The target was a DinB superfamily protein from Bacteroidota.

Target sequence: MLGTEFKEQAIYRMEESRKRVLACLDLVPEERIWEQPNPALNSIGNLVLHLCGNITQYILTTLGGAADHRNRDAEFSTRGGKNRAELKTVFDSVLQQSINRIASATDQELALVKSVQVYELTGIGIILHVTEHLSYHTGQIALLTKLITAEDLGFYKGLDLNKKHQ

Starting nanobody, numbered sequentially along the chain: QVQLVESGGGLVQAGGSLRLSCAASGYTEGIYSMGWYRQAPGKERELVAGIFTDSGFTYYADSVKGRFTISRDNAKNTVYLQMNSLKPEDTAVYYCAARLKGGGGLLYWGQGTQVTVSS

In silico complex, binder last:
Amino acid sequence: MLGTEFKEQAIYRMEESRKRVLACLDLVPEERIWEQPNPALNSIGNLVLHLCGNITQYILTTLGGAADHRNRDAEFSTRGGKNRAELKTVFDSVLQQSINRIASATDQELALVKSVQVYELTGIGIILHVTEHLSYHTGQIALLTKLITAEDLGFYKGLDLNKKHQ
Amino acid sequence: QVQLVESGGGLVQAGGSLRLSCAASGYTEGIYSMGWYRQAPGKERELVAGIFTDSGFTYYADSVKGRFTISRDNAKNTVYLQMNSLKPEDTAVYYCAARLKGGGGLLYWGQGTQVTVSS
């Protein structure tokens, strides 16, 4: 049951980030998706491609056994080519496949050590990395979206986050 | 407390279909996701399918993908599992589960309904 709870918590967090990234893509003007705010920053388009590449490599390839076709450098050097609708479709597809794969992970797979990039990680480490990394870049996408649009993203609307217990 | 009541289990021949239902009652406005788990004799309880109540996003274990479909009615208090092309290895007790908003650490569980698939 501990493995079940771990997987459910990861899926919950990944779904939360999925909704947030898609909401940001809906708000950002089409012409600003590939805009670098300055030379040190990646565009929202770059960050979405990077998330797709990371999640695919860690979950679908390393945990799931699919072939590794990742070109990490291209994630950061790309300056266009996909519009809003195409980015949303690719991102949603990667999340769907990856969440399904996590849902199917066995306790043995969660404990098994695998190699990814320069790291040696258990299945737990792989899933935890992806969950954390997705949230990290979701935060960057949300920040850039607010800089571009000046919109309140509403992620916590209606919740009393000052509520205390004890 | 959320209370979950499963129905629709039974005996069915291989290749057949069943539809499970799970009605949620009590403190239901806080439900964030619902799902189905199963436990075969001598095995650990495993995820079958889940659905997020706000987005409608669904997910499935590989063993049932393409054969089972999770859905939720418009009232958002009942979840269904349509099970097609049933196999003897699908024989298990099927449990409905719900998770409250905030992704709380424990799932709420129904009592389970037996599904038996004969060859």

All structures and outcomes described here were computed by a model, and none was measured in an experiment.

In the first round, the binder was changed by p.Phe57Met/p.Leu107Lys. Phe57, in CDR2, had rested against the target's Glu15, Arg18, Gln96 and Ile99, while Leu107, in CDR3, had no lasting contact. What followed was an enhancement of predicted binding, and the variant became the working design. Met57 kept all but the Ile99 contact, Lys107 stayed clear of the target, and the binder's Arg99 gained a salt bridge to target Glu8. Flexible methionine may have fitted between the helices more easily than a ring, though neither substitution was tested alone.

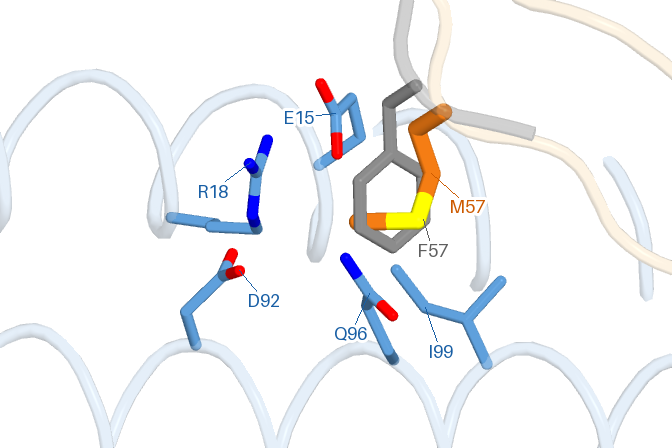
p.Phe57Met near target Glu15, Arg18, Gln96 and Ile99, with the old side chain in gray, the new one in orange and target residues in blue. The close-ups each come from a single predicted structure, whose polar contacts are dashed; the discussion ignores those that don't recur across predictions.

Round two brought p.Thr58Tyr/p.Lys101Arg. The backbone of Thr58, in CDR2, had hydrogen-bonded to target Asn100, and Lys101, in CDR3, had grazed target Tyr12. Engineered into the working design, the pair tightened predicted binding and was carried forward. Tyr58 lay against target Gln96 and bonded to it through the backbone, while Arg101 brushed target Tyr12 and Leu159. The binder's Met57 now reached target Leu95, and its Tyr59 packed and hydrogen-bonded with target Glu8, suggesting that CDR2 had settled more closely.

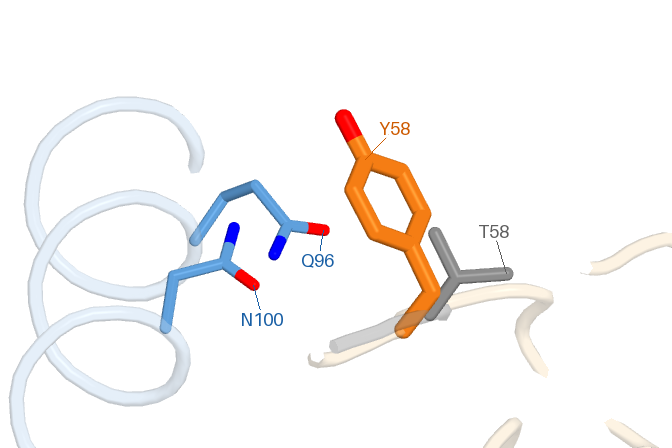
p.Thr58Tyr beside target Gln96 and Asn100.

Round three, p.Tyr58Thr, removed the ring lying on target Gln96 while leaving the binder's Arg101 in place. Predicted binding by this variant trailed that of the working design. The backbone bond returned to target Asn100, and the binder lost the packing of Met57 on Leu95 and of Tyr59 on Glu8. Tyr58 therefore had value of its own, probably in seating its neighbours as well as covering Gln96.

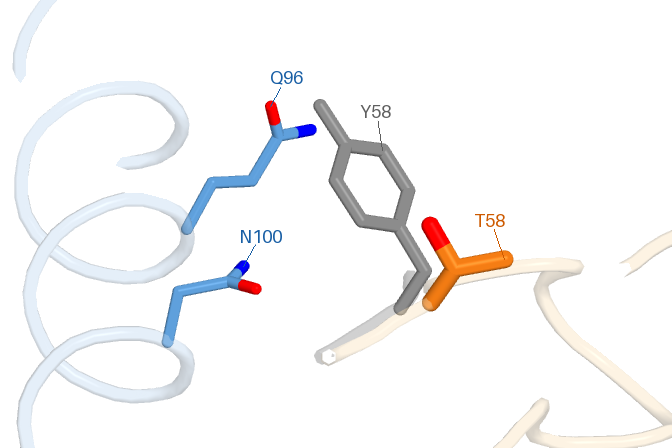
p.Tyr58Thr beside target Gln96 and Asn100.

In round four, the binder was changed by p.Met57Phe/p.Tyr58Thr. Met57 had spanned target Glu15, Arg18, Leu95, Gln96 and Ile99, with Tyr58 alongside on Gln96. The result was impaired predicted binding. Phe57 missed Leu95, Thr58 kept only a backbone bond to Gln96, and the binder's Tyr59 let go of target Glu8. Since threonine alone had already been unfavorable, the share owed to phenylalanine was unclear.

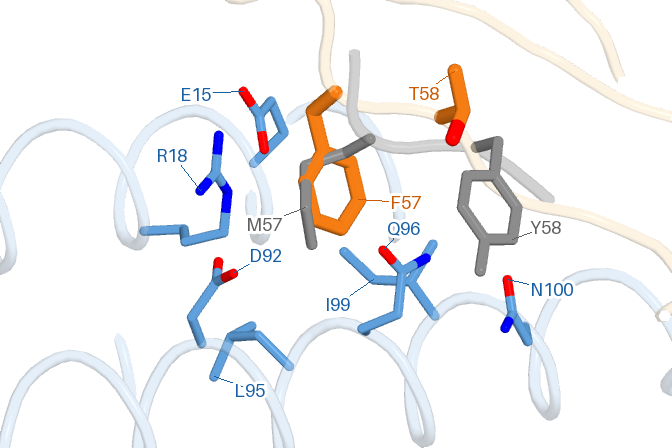
p.Met57Phe/p.Tyr58Thr among target Glu15, Arg18, Leu95, Gln96 and Ile99.

Round five turned to CDR3 with p.Gly102Gln/p.Gly105Thr. Gly102 had made backbone hydrogen bonds to target Tyr12 and Arg13, and Gly105 had just touched target Glu5. Introduced into the working design, these substitutions loosened predicted binding. Gln102 merely skimmed Tyr12, Thr105 made no lasting contact, and the binder's Gly103 lost its bond to Tyr12. Glycine allows close approach and unusual backbone angles, which this loop may have needed to lie along the helix.

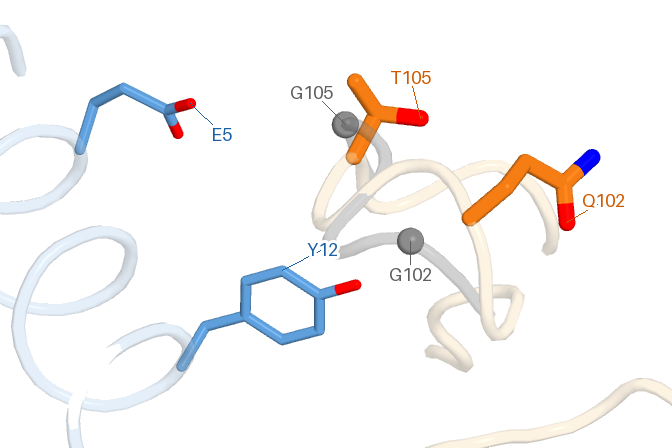
p.Gly102Gln/p.Gly105Thr with target Glu5 and Tyr12.

Round six tested p.Tyr32Ser in CDR1, where the tyrosine had leaned on target Tyr12 and hydrogen-bonded to target Lys19. Predicted binding by the variant surpassed that of the working design, which it replaced. Ser32 made only glancing contact with Tyr12, and nothing was gained elsewhere, so the contacts did not explain the improvement.

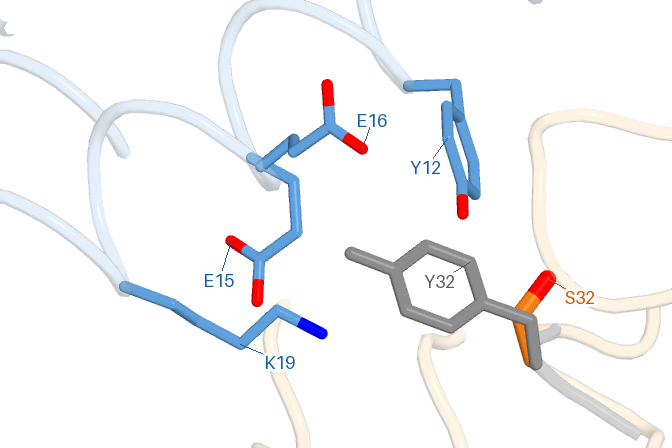
p.Tyr32Ser near target Tyr12, Glu15, Glu16 and Lys19.

In round seven, the binder was changed by p.Gly102Arg/p.Gly103Asp. The Gly102 backbone had bonded to target Tyr12 and Arg13, and that of Gly103 to target Gln9 and Tyr12. What followed was a decline in predicted binding. Both new residues held on to Tyr12, Arg102 reached target Leu159, and the binder's Gly104 took over the bond to Gln9. However, the Arg13 bond disappeared, as did the binder's packing of Tyr37 on Met1 and of Tyr59 on Glu8. The added side chains probably shifted the loop and disturbed the fit beyond it.

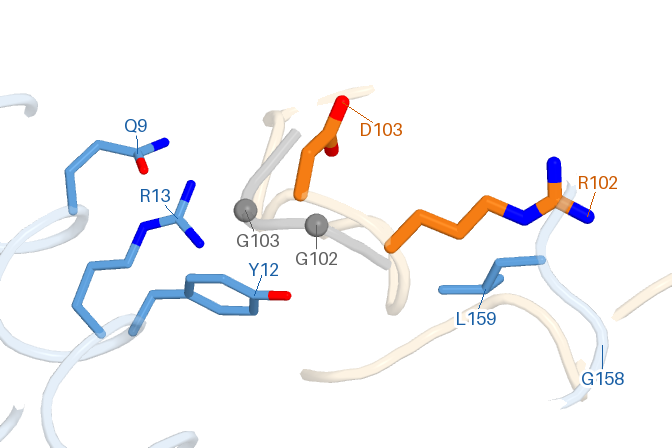
p.Gly102Arg/p.Gly103Asp near target Gln9, Tyr12, Arg13 and Leu159.

Round eight applied p.Ser55Ile/p.Met57Ile to CDR2. Ser55 had hydrogen-bonded to target Glu15 and Arg18, and Met57 had stretched from those residues to Leu95, Gln96 and Ile99. Built into the working design, the pair greatly weakened predicted binding. The model could not place the binder reliably, so new contacts could not be read. Isoleucine lacks both serine's hydroxyl and methionine's unbranched reach, and either loss could have mattered.

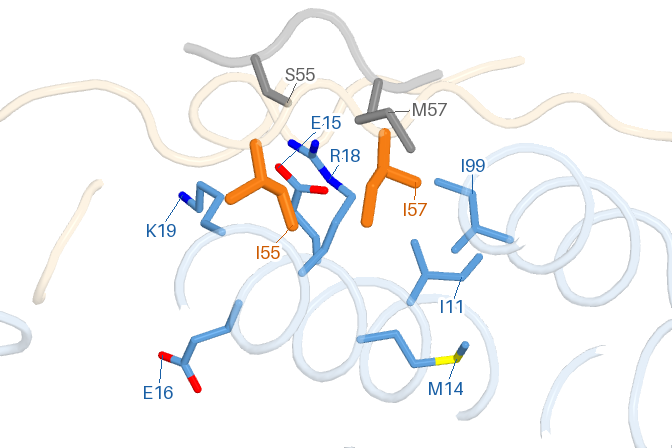
p.Ser55Ile/p.Met57Ile, overlaid on the earlier design's pose, near target Glu15, Arg18 and Ile99.

Round nine combined p.Ser32Ile/p.Tyr59Lys. Ser32 had scarcely met target Tyr12, while Tyr59, in CDR2, had hydrogen-bonded to target Glu8 and packed against Glu8, Ile11, Ile99 and Ala103. Predicted binding by this variant fell far behind that of the working design, and no dependable binding mode emerged. Lysine might pair with Glu8 but would be a poor substitute for a ring on that nonpolar patch. A contribution from Ile32 could not be excluded.

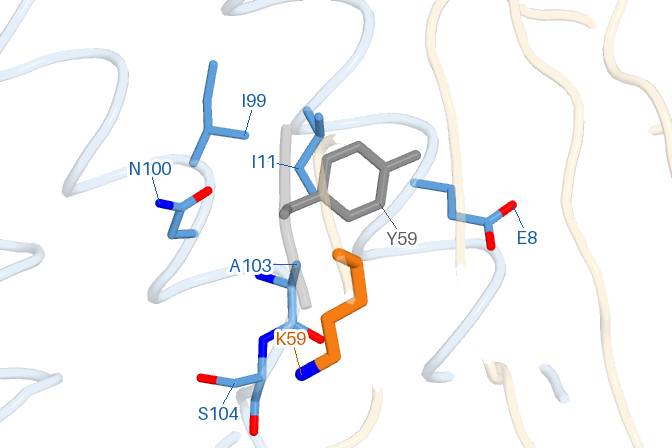
p.Tyr59Lys near target Glu8, Ile11, Ile99 and Ala103.

In round ten, the binder was changed by p.Phe52His/p.Met57Trp. Phe52, in CDR2, had sat on target Ile11, Tyr12 and Glu15, close to where Met57 bridged Glu15 and Arg18 to Leu95, Gln96 and Ile99. The consequence was a severe impairment of predicted binding, with the binder's position left uncertain. Histidine may have been too polar for its site, or tryptophan too bulky for the space between the helices.

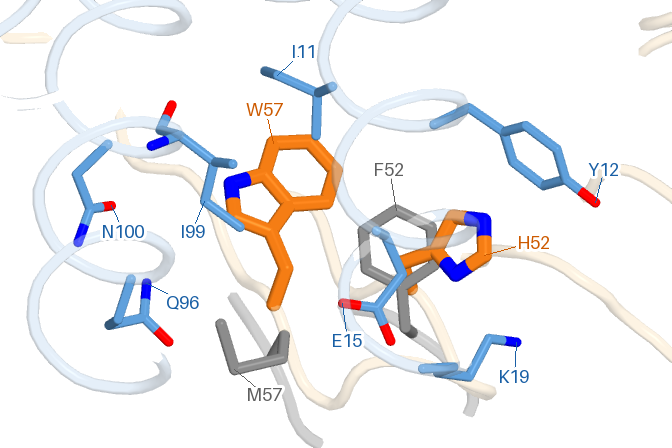
p.Phe52His/p.Met57Trp, overlaid on the earlier design's pose, near target Ile11, Tyr12, Glu15, Gln96 and Ile99.

Round eleven introduced p.Tyr58Gln/p.Tyr59Lys, replacing the rings that had covered target Gln96 and the patch formed by target Glu8, Ile11, Ile99 and Ala103. In the working design, these substitutions loosened predicted binding drastically, and the complex could not be modelled with confidence. Both variants containing Lys59 had now fared very poorly, which cast suspicion on the loss of Tyr59, although it was never replaced alone.

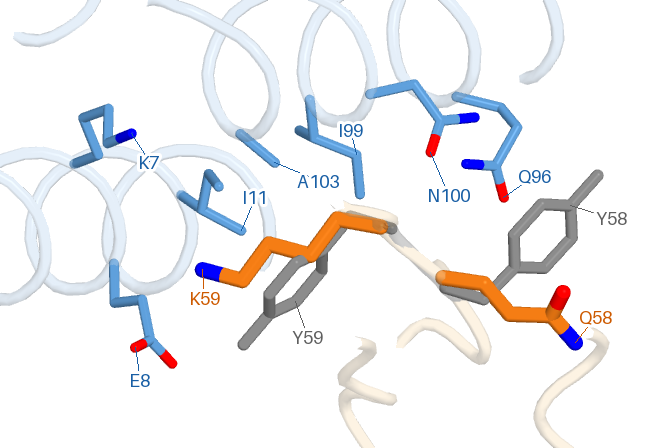
p.Tyr58Gln/p.Tyr59Lys, overlaid on the earlier design's pose, near target Glu8, Ile11, Gln96, Ile99 and Ala103.

Round twelve made the single substitution p.Arg99Ala in CDR3. The arginine had formed salt bridges with target Glu5 and Glu8 and had also lain against Glu8. Predicted binding by the variant was far below that of the working design, with no trustworthy placement on the target. Alanine has neither the charge nor the length to engage those glutamates, so the arginine was probably an anchor for the interface.

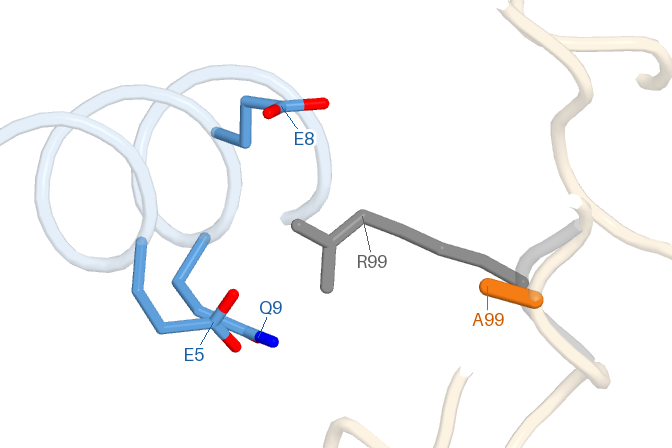
p.Arg99Ala, overlaid on the earlier design's pose, near target Glu5, Glu8 and Gln9.

In round thirteen, the binder was changed by p.Met57Arg alone, at the residue touching target Glu15, Arg18, Leu95, Gln96 and Ile99. What followed was a large loss of predicted binding. Arg57 stayed against Glu15 and Arg18 and found a salt bridge with target Asp92, but it left Leu95, Gln96 and Ile99 and brought its positive charge close to that of Arg18. The binder's Tyr58 also lifted off Gln96. The new ion pair apparently could not make up for the repulsion and the lost nonpolar packing.

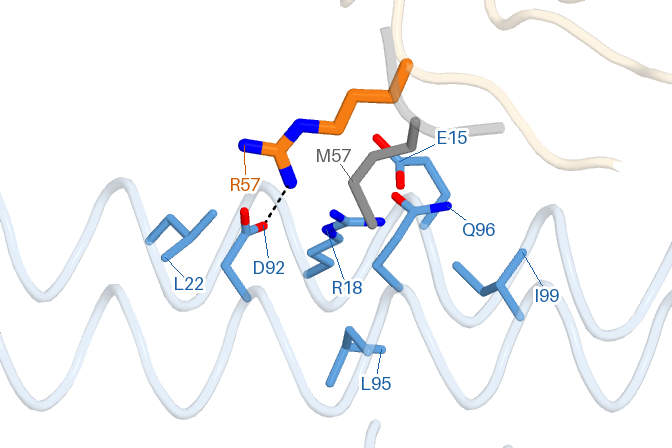
p.Met57Arg among target Glu15, Arg18, Asp92, Leu95, Gln96 and Ile99.

Round fourteen paired p.Phe52Ile/p.Gly103Arg. Phe52 had covered target Ile11, Tyr12 and Glu15, and the Gly103 backbone had bonded to target Gln9 and Tyr12. Engineered into the working design, the substitutions sharply weakened predicted binding and left no credible model of the complex. Isoleucine is hydrophobic but lacks a flat aromatic face, and arginine could have crowded the CDR3 backbone. Their effects could not be separated.

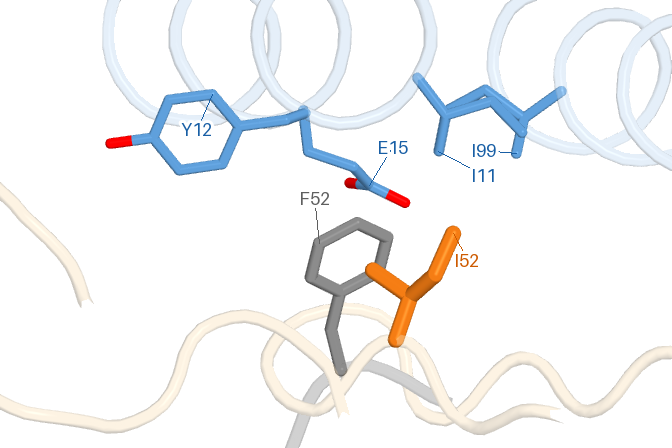
p.Phe52Ile near target Ile11, Tyr12, Glu15 and Ile99.

Round fifteen revisited p.Met57Phe/p.Tyr58Thr, now with Ser32 in the binder. As before, Met57 had extended from target Glu15 and Arg18 to Leu95, Gln96 and Ile99, and Tyr58 had rested on Gln96. Predicted binding by this variant lagged far behind that of the working design. Phe57 again missed Leu95, Thr58 offered only its backbone to Gln96, and the binder's Tyr59 lost packing on target Glu8 and Ala103. The CDR2 fit seemed to have slackened, though the contacts did not clearly explain why the penalty exceeded that in round four.

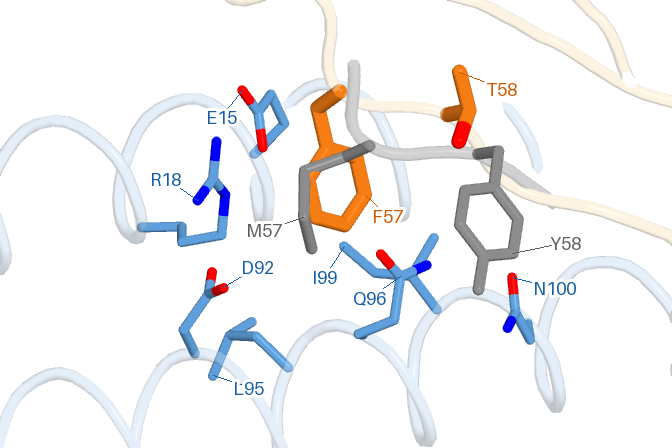
p.Met57Phe/p.Tyr58Thr with target Glu15, Arg18, Leu95, Gln96 and Ile99.

In round sixteen, the binder was changed by p.Tyr58Phe/p.Gly105Asn. Tyr58 had packed on target Gln96 and bonded to it through the backbone, while Gly105 had lightly touched target Glu5. The effect on predicted binding was an impairment. Phe58 kept the backbone bond without the packing, and Asn105 had no stable partner. The binder's Met57 also lost target Leu95, and its Tyr60 lost a backbone bond to target Asn100. The tyrosine hydroxyl may have helped position the ring, but the loss of glycine could equally have been responsible.

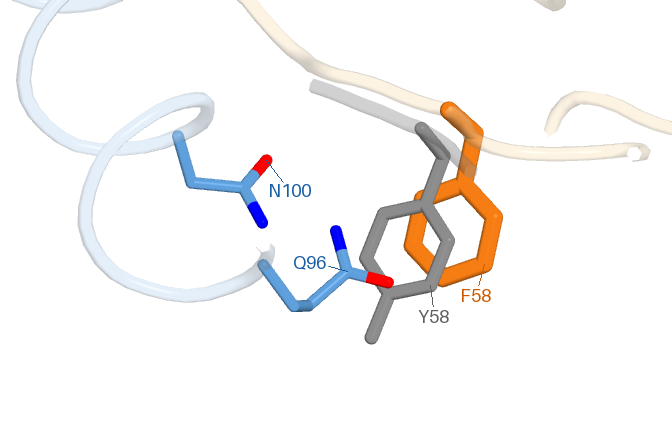
p.Tyr58Phe beside target Gln96 and Asn100.

Round seventeen tested p.Phe52Glu, exchanging the ring that had packed against target Ile11, Tyr12 and Glu15. Placed in the working design, the substitution greatly loosened predicted binding, and the model found no convincing way to seat the binder. A carboxylate here would face nonpolar surface and the like charge of Glu15. Together with the histidine and isoleucine variants, this suggested that the site needed a nonpolar aromatic ring.

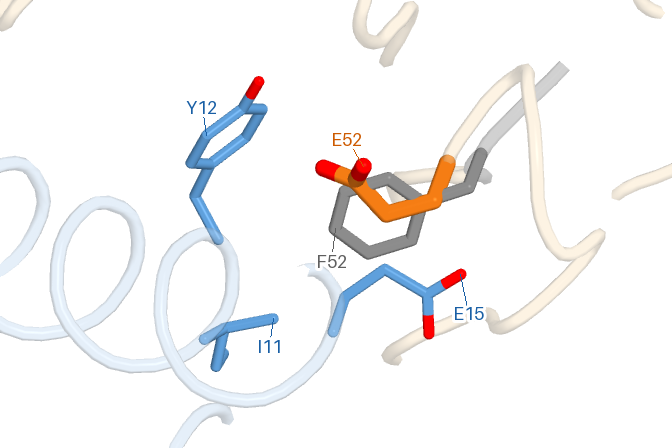
p.Phe52Glu, overlaid on the earlier design's pose, near target Ile11, Tyr12 and Glu15.

The best design overall was the one from round six, carrying p.Tyr32Ser/p.Phe57Met/p.Thr58Tyr/p.Lys101Arg/p.Leu107Lys. Its predicted binding was far better than that of the starting nanobody, and its interface was modelled with confidence.

Final sequence: QVQLVESGGGLVQAGGSLRLSCAASGYTEGISSMGWYRQAPGKERELVAGIFTDSGMYYYADSVKGRFTISRDNAKNTVYLQMNSLKPEDTAVYYCAARLRGGGGLKYWGQGTQVTVSS

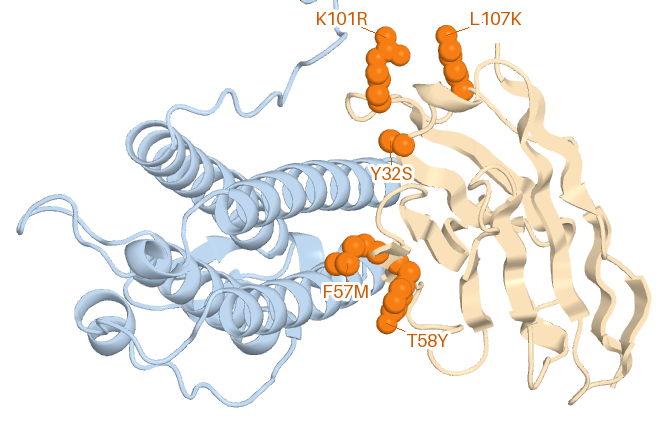
The whole final complex, with the target in pale blue, the binder in pale orange and the side chains that differ from the start as orange spheres.

Against this largely helical surface, the predictions favored a closely packed CDR2. They preferred phenylalanine at binder position 52, over target Ile11, Tyr12 and Glu15, and a flexible, uncharged methionine at 57, reaching toward Leu95 and Ile99. They also favored tyrosine at 58, on Gln96, and at 59, where the ring covered Ile11, Ile99 and Ala103 and the residue hydrogen-bonded to Glu8. In CDR3, they favored Arg99 against target Glu5 and Glu8, and glycines at 102 and 103 bonding through the backbone to Gln9, Tyr12 and Arg13. The binder's Ser55 supplied a small polar partner for Glu15 and Arg18, and its framework Tyr37, Tyr60 and Asp62 added contacts that were never tested. At binder position 32, serine was preferred to tyrosine despite touching less.

The clearest things to avoid, each shown by a single substitution, were a negative charge at binder position 52, a positive charge at 57, threonine at 58 and removal of the Arg99 side chain. On the weaker evidence of paired substitutions, the predictions also disfavored lysine at 59, isoleucine at 55, branched or aromatic residues at 57, and side chains added to the CDR3 glycines.